Fitting a nanobody to a Spiroplasma zinc metalloprotease

How does a binder cover greasy side chains when charged residues and exposed backbone lie right beside them? Burying hydrocarbon is favorable, but every polar group stripped of water along the way needs a new partner. That was the problem posed by this site on a zinc metalloprotease from an unclassified Spiroplasma. All the structures and outcomes that follow were computed from a structural model, and however plausible, none was verified by measurement.

The target, possibly a single domain of the enzyme, had this sequence: MKLKKQLSYGGKLIEYFLEIKDQKSIRLRIDNQKIIVSAPVYSQDWQIEQLIYKNIKKILMMVENQKTRYPFIIEGNILKIKIFGEYKDFEIINTNITASIKNKNVVKMYDNQDEFISNTYKRLSILYYDFFKDKLLYWSKKNELDIKNLSVKLMKSRWGVCYPELDKIILNTTLIHYPIECMDYVINHELAHTIHKNHSKDFWYLVEKNYQNYKEVSKLLK

The binder was a nanobody, and it started as: QVQLQESGGGVVGPGGSLRLACAFSGRSFLSFIVAWFRQTPGEERDFVAAINVFLGKTSYGDFVEGRFTITRDNAKNTVNLQMNFLKPEDTADYYCAARNFFSRSGEYDYWGQGTQVTVSS

The predicted pose of the binder on its target:
């Protein structure tokens, strides 16, 4: 059960939510733009507030970053997209993307958000296809789990999917917004499905064998 | 950090005009949709007008009936609401609000303090 709490910073009231849990330390997370503190039952208010104040600038930055669905910023005639930890510039154009500019960082403008997002990710899927394919081929060869067909596209609720009967893996284009280790993890996860269809004990043993750091990296994908 | 500051409210007779301004401070003005809402005490906020800052595309609440015009001045990072042919029913607190075009919920996350418009008979 979460208790609503407040503290003062910079002349403003900052809201946070306190959960009492059976744990050894006070922990802080940002969930759905809300500051969540989980703490042992014996924790004192000053201990909790000190942790928040120590990290307050970082906490507020993280809350702000969760307000948007996609890491996109418009400045001038440029769409800035966060890719592998850095903002990359894409020129916004009003015309169709021709063969002469198909390999350049350009995107077409649309006035509807869903249409803009859909078409921008189709564009990103084209531009980053070879990157995804090279990563898939590397891990396929390294772990001796062969898959021939790759598709890269925007997906709502999955990071990837494997269709072993079709010799095919589909990877979510949004993986480019995360550290490269996250893409490596998802690739190994989907490759393991060529052997184990379900998330059994044997499946996770194979994932760990082929990508030892998966537990730490999977936390980044939440 | 995004902040909004309204100005231009006041008292005017029926049929008169007022021009409200919303000063946007913060990063990435062009990524935002900026809107005006109004509220009378005890009632829910009514949508007045919105503008996509990058595209310049506008929309209006039904009660506006062509009397108000929302515009942008990208050099000054301001959004203006020109209100003509004011009626006593337009008496309200007017709020500037902003949402990122890429926002998660589609809701307005940033609000100004409001400016009072009074249309006296």
């Amino acid at each position: 059960m979460k208790l609503k709490k407040q503290l003062s910073y910079g002349g403003k009231l900052i809201e946070y939510f306190l959960e009492i849990k059976d744990q050894k330390s006070i922990r802080l997370r940002i969930d759905n733009q809300k500051i969540i503190v989980s703490a042992p039952v014996y924790s004192q208010d000053w201990q909790i507030e000190q942790l928040i104040y120590k990290n307050i600038k970082k906490i507020l930055m993280m809350v702000e970053n969760q307000k948007t669905r996609y890491p996109f910023i418009i400045e001038g005639n440029i769409l800035k997209i966060k890719i592998f930890g850095e903002y990359k510039d894409f020129e916004i154009i009003n015309t169709n993307i021709t063969a002469s500019i198909k390999n350049k960082n350009v995107v077409k403008m649309y006035d509807n958000q869903d249409e803009f997002i859909s078409n921008t990710y189709k564009r990103l899927s084209i531009l980053y296809y070879d990157f995804f394919k090279d990563k898939l081929l590397y891990w396929s060869k390294k772990n001796e789990l062969d898959i021939k067909n790759l598709s890269v596209k925007l997906m709502k609720s999955r990071w990837g999917v494997c269709y072993p009967e079709l010799d095919k893996i589909i990877l979510n284009t949004t993986l480019i917004h995360y550290p490269i280790e996250c893409m490596d993890y998802v690739i190994n996860h989907e490759l393991a499905h060529t052997i184990h269809k379900n998330h059994s004990k044997d499946f996770w043993y194979l994932v760990e064998k082929n990508y030892q750091n998966y537990k730490e990296v999977s936390k980044l994908l939440k | 950090q995004v902040q909004l500051q309204e100005s231009g409210g006041g008292v005017v007779g029926p049929g008169g005009s007022l021009r409200l301004a919303c000063a946007f401070s913060g990063r990435s003005f062009l990524s935002f949709i900026v809107a005006w809402f109004r509220q009378t005490p005890g009632e829910e906020r009514d949508f007045v007008a919105a503008i996509n800052v990058f595209l310049g595309k506008t929309s209006y609440g039904d009660f506006v009936e062509g009397r108000f015009t929302i515009t942008r001045d990208n050099a000054k990072n301001t959004v203006n609401l020109q209100m003509n042919f004011l009626k006593p029913e337009d008496t309200a607190d007017y709020y500037c609000a902003a949402r990122n075009f890429f926002s998660r919920s589609g809701e307005y996350d940033y609000w100004g303090q409001g400016t009072q418009v009074t249309v006296s008979s």

Residues are numbered sequentially along each chain, without an antibody numbering scheme. At the start, the binder's first loop, CDR1, lay along the target strand carrying Ile74 and Glu75. CDR2 reached the target's Ile92, Met109 and Asp111, while CDR3 spanned from the stretch around Lys67 to the helix bearing Gln113 and Phe116. Each variant was made from the best design so far, which I will call the working design.

The first substitution was phenylalanine 32 to tyrosine, adding a hydroxyl to a CDR1 ring that had no lasting contact with the target. Basically, it pushed predicted binding sharply downward. The variant could not be placed reliably on the target, and the contacts did not explain why. The ring may have supported the binder's own loops.

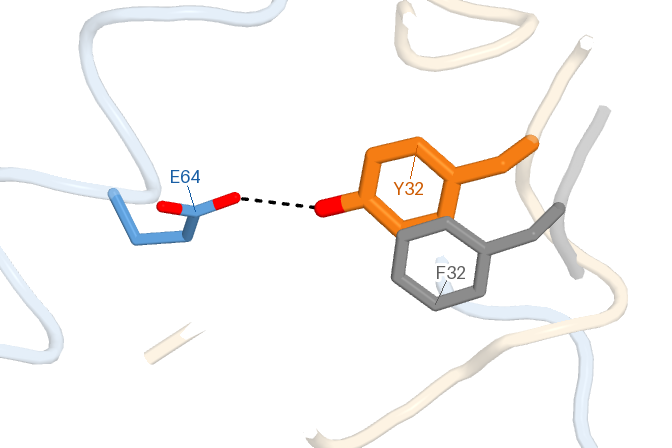
Phenylalanine 32 to tyrosine is shown with target Glu64, with the old side chain in gray, the new one in orange and the target in blue. Throughout, dashed lines are the polar contacts of just the one model drawn; the discussion ignores those that don't recur across predictions.

Next came leucine 30 to serine, also in CDR1, where the leucine had rested against target Ile74, Glu75 and Gly76. This change increased the binder's predicted affinity, and Ser30 joined the working design. The serine touched only Ile74. Elsewhere, binder Phe102 lost a backbone hydrogen bond to target Arg69, and binder Arg104 came near that same positive residue. These contacts hardly explained a gain, but a small polar side chain may have suited this spot better than a bulky one.

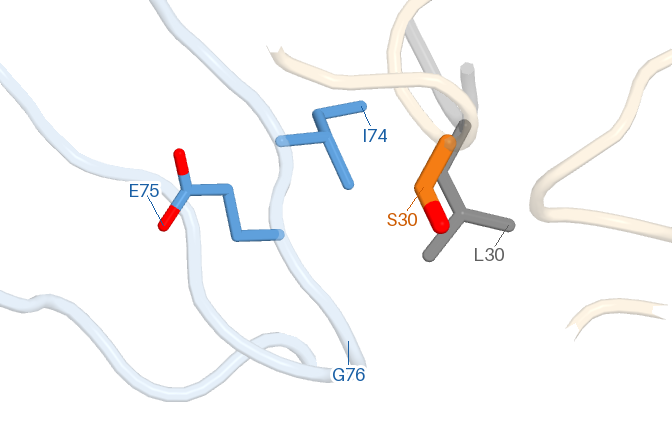
Leucine 30 to serine is shown with target Ile74, Glu75 and Gly76.

In CDR2, phenylalanine 54 to valine replaced a ring that had nestled among target Ile74, Asn77, Ile92 and Met109. Set against the working design, this variant was far inferior in modelled binding. No dependable bound arrangement emerged. Valine is hydrophobic too, but it was probably too short to span the patch.

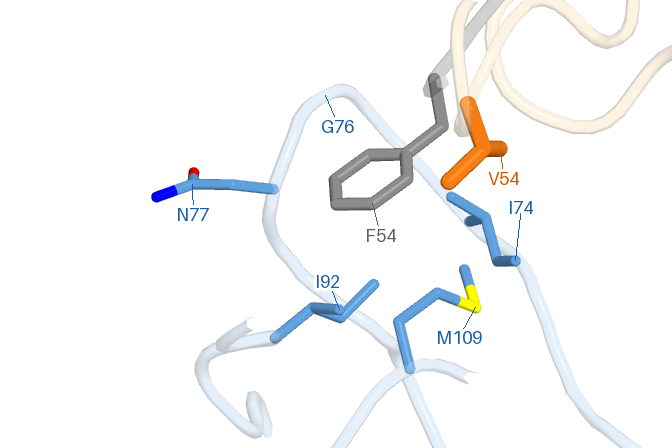
Phenylalanine 54 to valine is shown with target Ile74, Asn77, Ile92 and Met109.

The same ring, on the same patch, was exchanged in phenylalanine 54 to arginine. Upon this substitution, the complex was predicted to form much less readily. The arginine still lay against target Ile74 and Ile92 and added hydrogen bonds to Asn77 and the Gly76 backbone, but it lost Met109. Binder Phe102 also regained its backbone bond to target Arg69. The extra hydrogen bonds apparently could not pay for putting a charge where an aromatic ring had covered hydrocarbon.

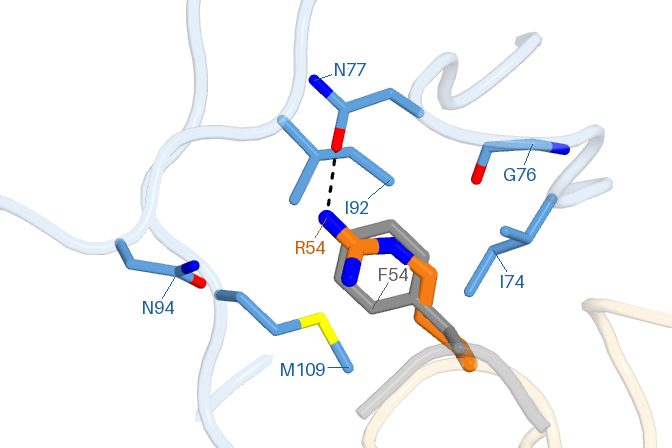
Phenylalanine 54 to arginine is shown with target Ile74, Gly76, Asn77, Ile92 and Met109.

One variant combined serine 28 to threonine, serine 31 to alanine and phenylalanine 101 to asparagine. In CDR1, Ser28 had only grazed the target strand from Ile73 to Glu75, while Ser31 had hydrogen-bonded to the Ile74 backbone. In CDR3, Phe101 had covered target Met109, Asp111, Asn112, Gln113 and Phe116. Together, the substitutions drove predicted binding far downward, leaving no convincing placement. Losing the hydroxyl or the ring could have been costly, but their effects could not be separated.

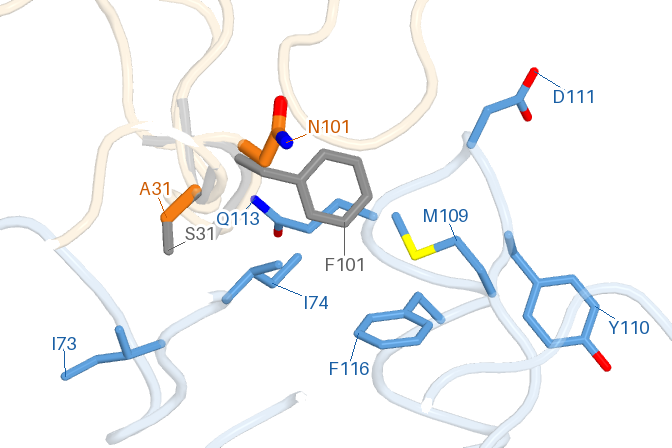
Phenylalanine 101 to asparagine and serine 31 to alanine are overlaid on the earlier pose, with target Ile74, Met109, Gln113 and Phe116.

Arginine 104 to serine shortened a CDR3 residue that had hydrogen-bonded to the target backbone at Gln66, Lys67 and Thr68, and had leaned on Thr68 and the like-charged Arg69. The change left computed affinity essentially unaltered, and the working design kept its arginine. Ser104 preserved the backbone pairing with Lys67, added another hydrogen bond to that backbone and still touched Thr68, while binder Lys57 stopped pressing against target Asp111. This suggested that the main chain mattered more here than the long, charged side chain.

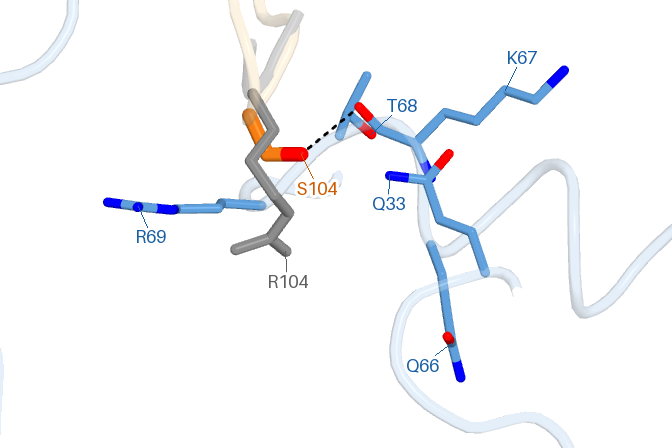
Arginine 104 to serine is shown with target Gln66, Lys67, Thr68 and Arg69.

Back in CDR2, leucine 55 to aspartate altered a residue that had sat against target Met109 and Asp111. Compared with the working design, its predicted binding was inferior. The aspartate gave up that packing and put its negative charge near Asp111, so repulsion and lost hydrophobic contact probably both contributed.

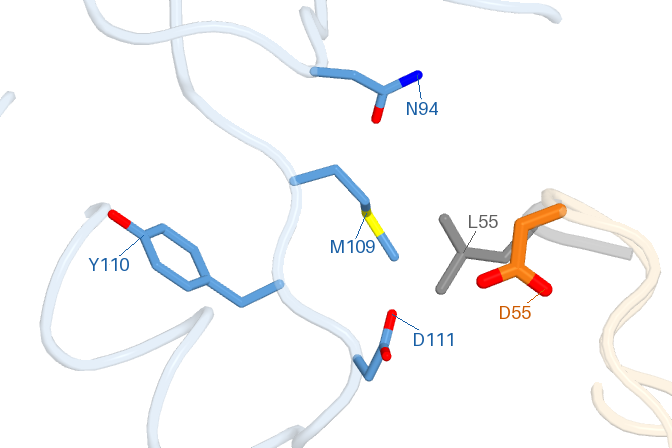
Leucine 55 to aspartate is shown with target Met109, Tyr110 and Asp111.

Serine 28 to leucine, phenylalanine 101 to histidine and serine 103 to leucine arrived together. The binder's Ser28 had skimmed the strand, Phe101 had spread between target Met109 and Phe116, and the backbones of both Phe101 and Ser103 had hydrogen-bonded to target Gln113. With these substitutions, the complex was expected to form far less readily, and its geometry was uncertain. A more polar ring or the added bulk may have disturbed the loops, though no single substitution could be blamed.

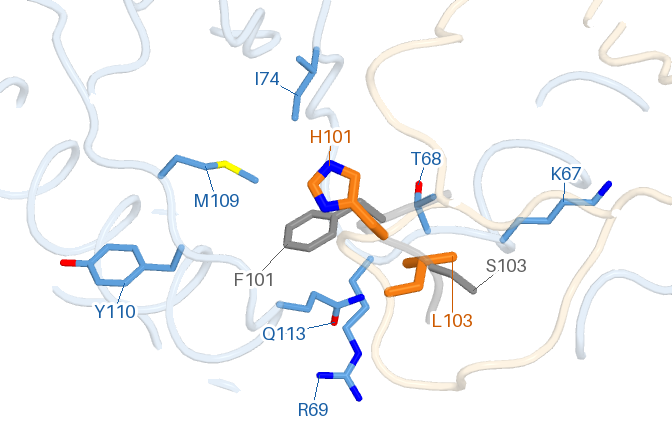
Phenylalanine 101 to histidine and serine 103 to leucine are overlaid on the earlier pose, with target Thr68, Ile74, Met109 and Gln113.

Within CDR3, another variant joined phenylalanine 101 to arginine, phenylalanine 102 to glycine and arginine 104 to tyrosine. Phe101 had faced the target's Gln113 region and Arg104 the backbone around its Lys67. Between them, Phe102 had lodged among target Thr68, Phe72, Ile74, Leu79, Phe116 and Ile117. In short, the combination sent predicted binding steeply downward. The binder found no well-defined position. Glycine would leave that hydrophobic cluster uncovered and loosen the loop, a plausible cause that this variant did not isolate.

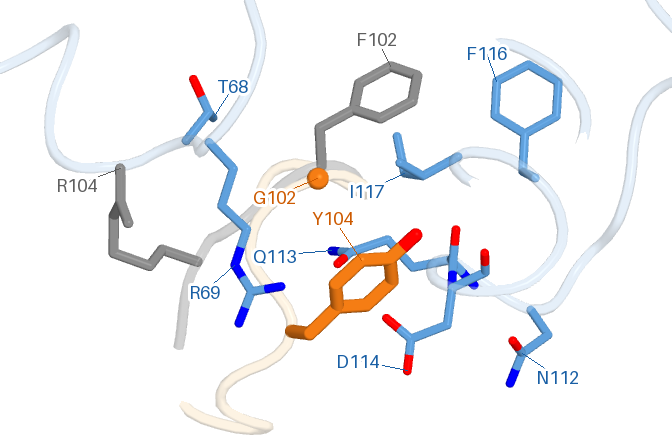
Arginine 104 to tyrosine and phenylalanine 102 to glycine are overlaid on the earlier pose, with target Thr68, Arg69, Phe116 and Ile117.

The same loop then received asparagine 100 to glutamine, serine 103 to arginine and tyrosine 110 to valine. Asn100 had touched target Thr68, Ser103 had bonded through its backbone to target Gln113, and the binder's Tyr110 had hydrogen-bonded to target Glu64 and Lys67. These changes greatly decreased modelled affinity, and no new contacts could be trusted. Valine cannot make the tyrosine's side-chain hydrogen bonds, and the two longer residues may have crowded the loop.

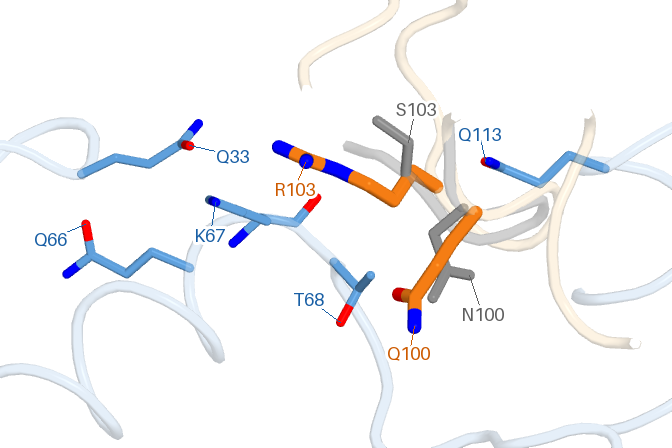
Serine 103 to arginine and asparagine 100 to glutamine are overlaid on the earlier pose, with target Gln66, Lys67, Thr68 and Gln113.

Serine 30 to arginine revisited the CDR1 position that now touched only target Ile74. Judged against the working design, the variant was predicted to bind less well. The arginine kept Ile74, reached target Gly76 and hydrogen-bonded to its backbone. Like leucine, it touched more than serine yet fared worse, perhaps because accommodating a large side chain cost more than the contacts returned.

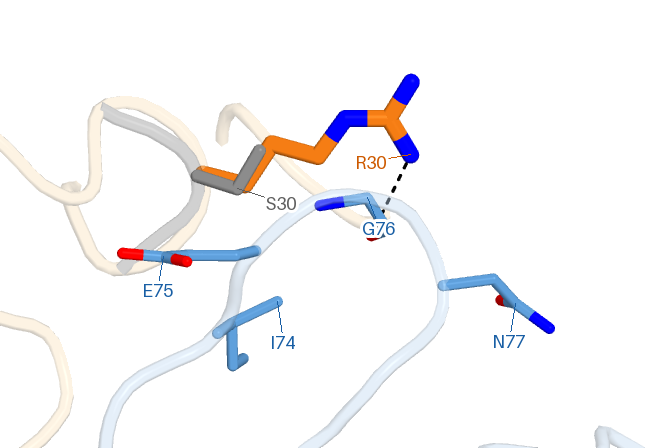
Serine 30 to arginine is shown with target Ile74, Glu75, Gly76 and Asn77.

Serine 28 to isoleucine was combined with serine 31 to arginine and phenylalanine 102 to serine. The old residues had, respectively, brushed the target strand, bonded to its Ile74 backbone and filled the cluster around its Phe72. Upon these substitutions, the modelled complex formed much less readily, with no clear binding orientation. Removing the ring or crowding the strand could each have contributed.

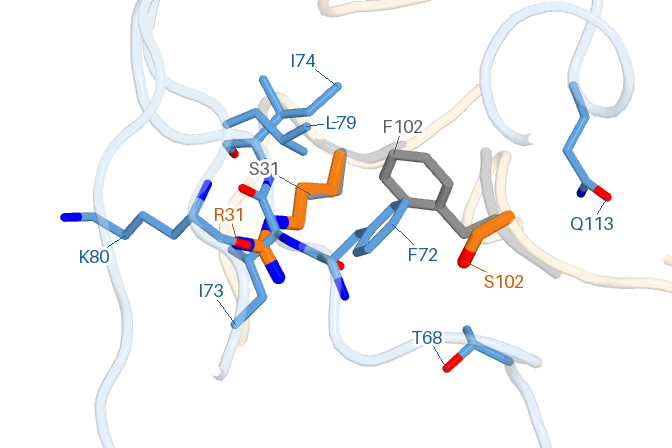
Phenylalanine 102 to serine and serine 31 to arginine are overlaid on the earlier pose, with target Phe72, Ile73, Ile74 and Leu79.

Arginine 104 to aspartate reversed the charge of the residue that had followed the target backbone from Gln66 to Thr68, beside the positive Arg69. Basically, the reversal pushed expected binding a long way down. The variant had no reliable docked position, although simple electrostatics would have suggested an attraction. Since serine was tolerated, losing arginine was unlikely to be the cause. The carboxylate may instead have been repelled by the target's backbone carbonyl oxygens.

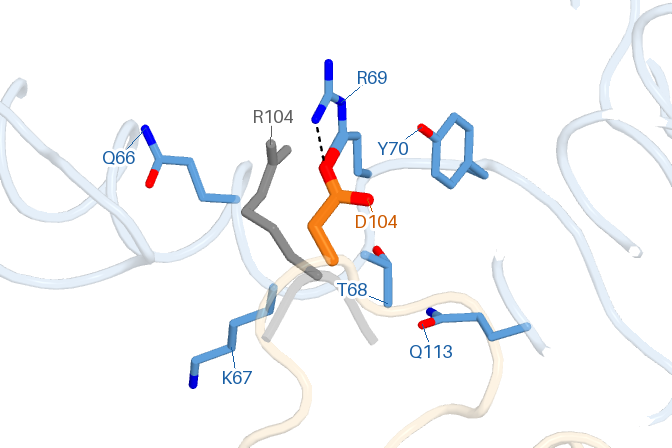
Arginine 104 to aspartate is shown with target Gln66, Lys67, Thr68 and Arg69.

Another variant carried serine 30 to tyrosine, serine 31 to leucine and phenylalanine 101 to asparagine. Both serines had met target Ile74, and the ring had lain across target Met109, Gln113 and their neighbors. The changes lowered the binder's predicted affinity severely, and its placement was unresolved. Bulk in CDR1, a lost hydrogen bond and a polar residue at binder position 101 were all possible causes.

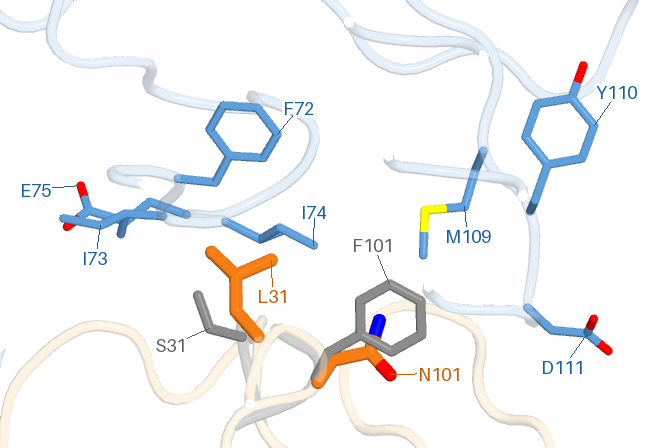
Phenylalanine 101 to asparagine and serine 31 to leucine are overlaid on the earlier pose, with target Ile74, Glu75, Met109 and Asp111.

Serine 28 to alanine came with leucine 55 to phenylalanine and phenylalanine 101 to isoleucine. The binder's Ser28 had grazed the strand, Leu55 had met target Met109 and Asp111, and Phe101 had covered those two along with Asn112, Gln113 and Phe116. Set against the working design, this variant was superior in predicted binding, and all three substitutions were kept.

The binder shifted on the target. Ala28 still only grazed the strand and Ile101 touched just Gln113, but Phe55 now covered target Met109, Asn112, Gln113 and Phe116. Binder Asn52 gained a hydrogen bond to Gln113, and binder Phe102 paired its backbone with target Arg69 and Tyr70. In exchange, binder Lys57 lost its contact and salt bridge with target Asp111, and binder Asn100 left target Thr68. A ring from CDR2 seemed to have taken over the job of a ring from CDR3, although no substitution could be credited alone.

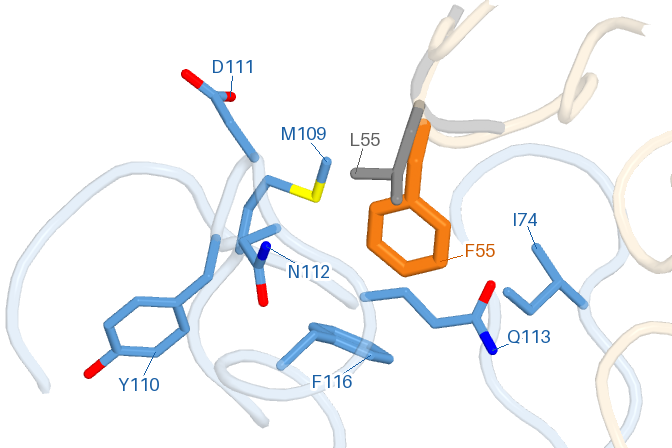
Leucine 55 to phenylalanine is shown with the old binder overlaid on the new pose, beside target Met109, Asn112, Gln113 and Phe116.

That variant was the best overall, carrying serine 28 to alanine, leucine 30 to serine, leucine 55 to phenylalanine and phenylalanine 101 to isoleucine. Its predicted binding was far better than the starting design's, though its interface was modelled with only moderate confidence.

Its sequence was: QVQLQESGGGVVGPGGSLRLACAFSGRAFSSFIVAWFRQTPGEERDFVAAINVFFGKTSYGDFVEGRFTITRDNAKNTVNLQMNFLKPEDTADYYCAARNIFSRSGEYDYWGQGTQVTVSS

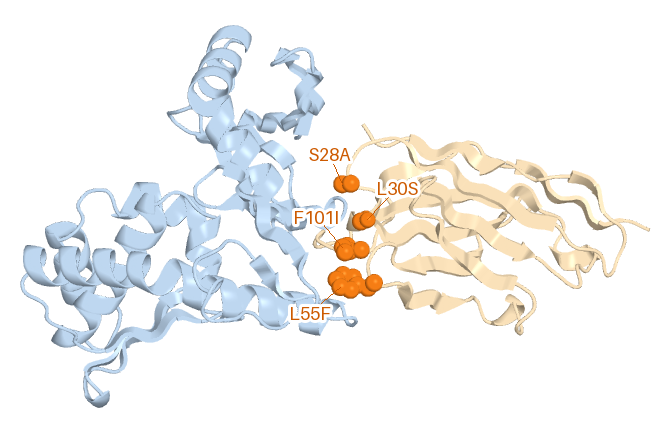
The whole final complex is shown with the target in pale blue, the binder in pale orange and the side chains that differ from the start as orange spheres.

So what did this target want from a binder? The predictions favored aromatic rings over its hydrophobic surface: Phe54 on target Ile74, Ile92 and Met109, Phe102 on target Phe72, Ile74 and Ile117, and another ring over target Met109 and Phe116, supplied by Phe55 when position 101 was isoleucine. Of these rings, only Phe54 was tested alone. Around them, the predictions favored a small serine at binder position 30 and designs that kept hydrogen bonds to the target backbone from Ser31, Phe102 and position 104, where arginine and serine did about equally well.

The substitutions to avoid, on these predictions, were valine or arginine at binder position 54, aspartate at 55 or 104, bulky residues at 30 and tyrosine at 32. Every combination that replaced Ser31, Phe102 or Ser103, or made position 101 polar, also fared poorly. In the modelled designs, keeping the greasy surface covered and the target backbone paired appeared to count for more than adding side-chain hydrogen bonds.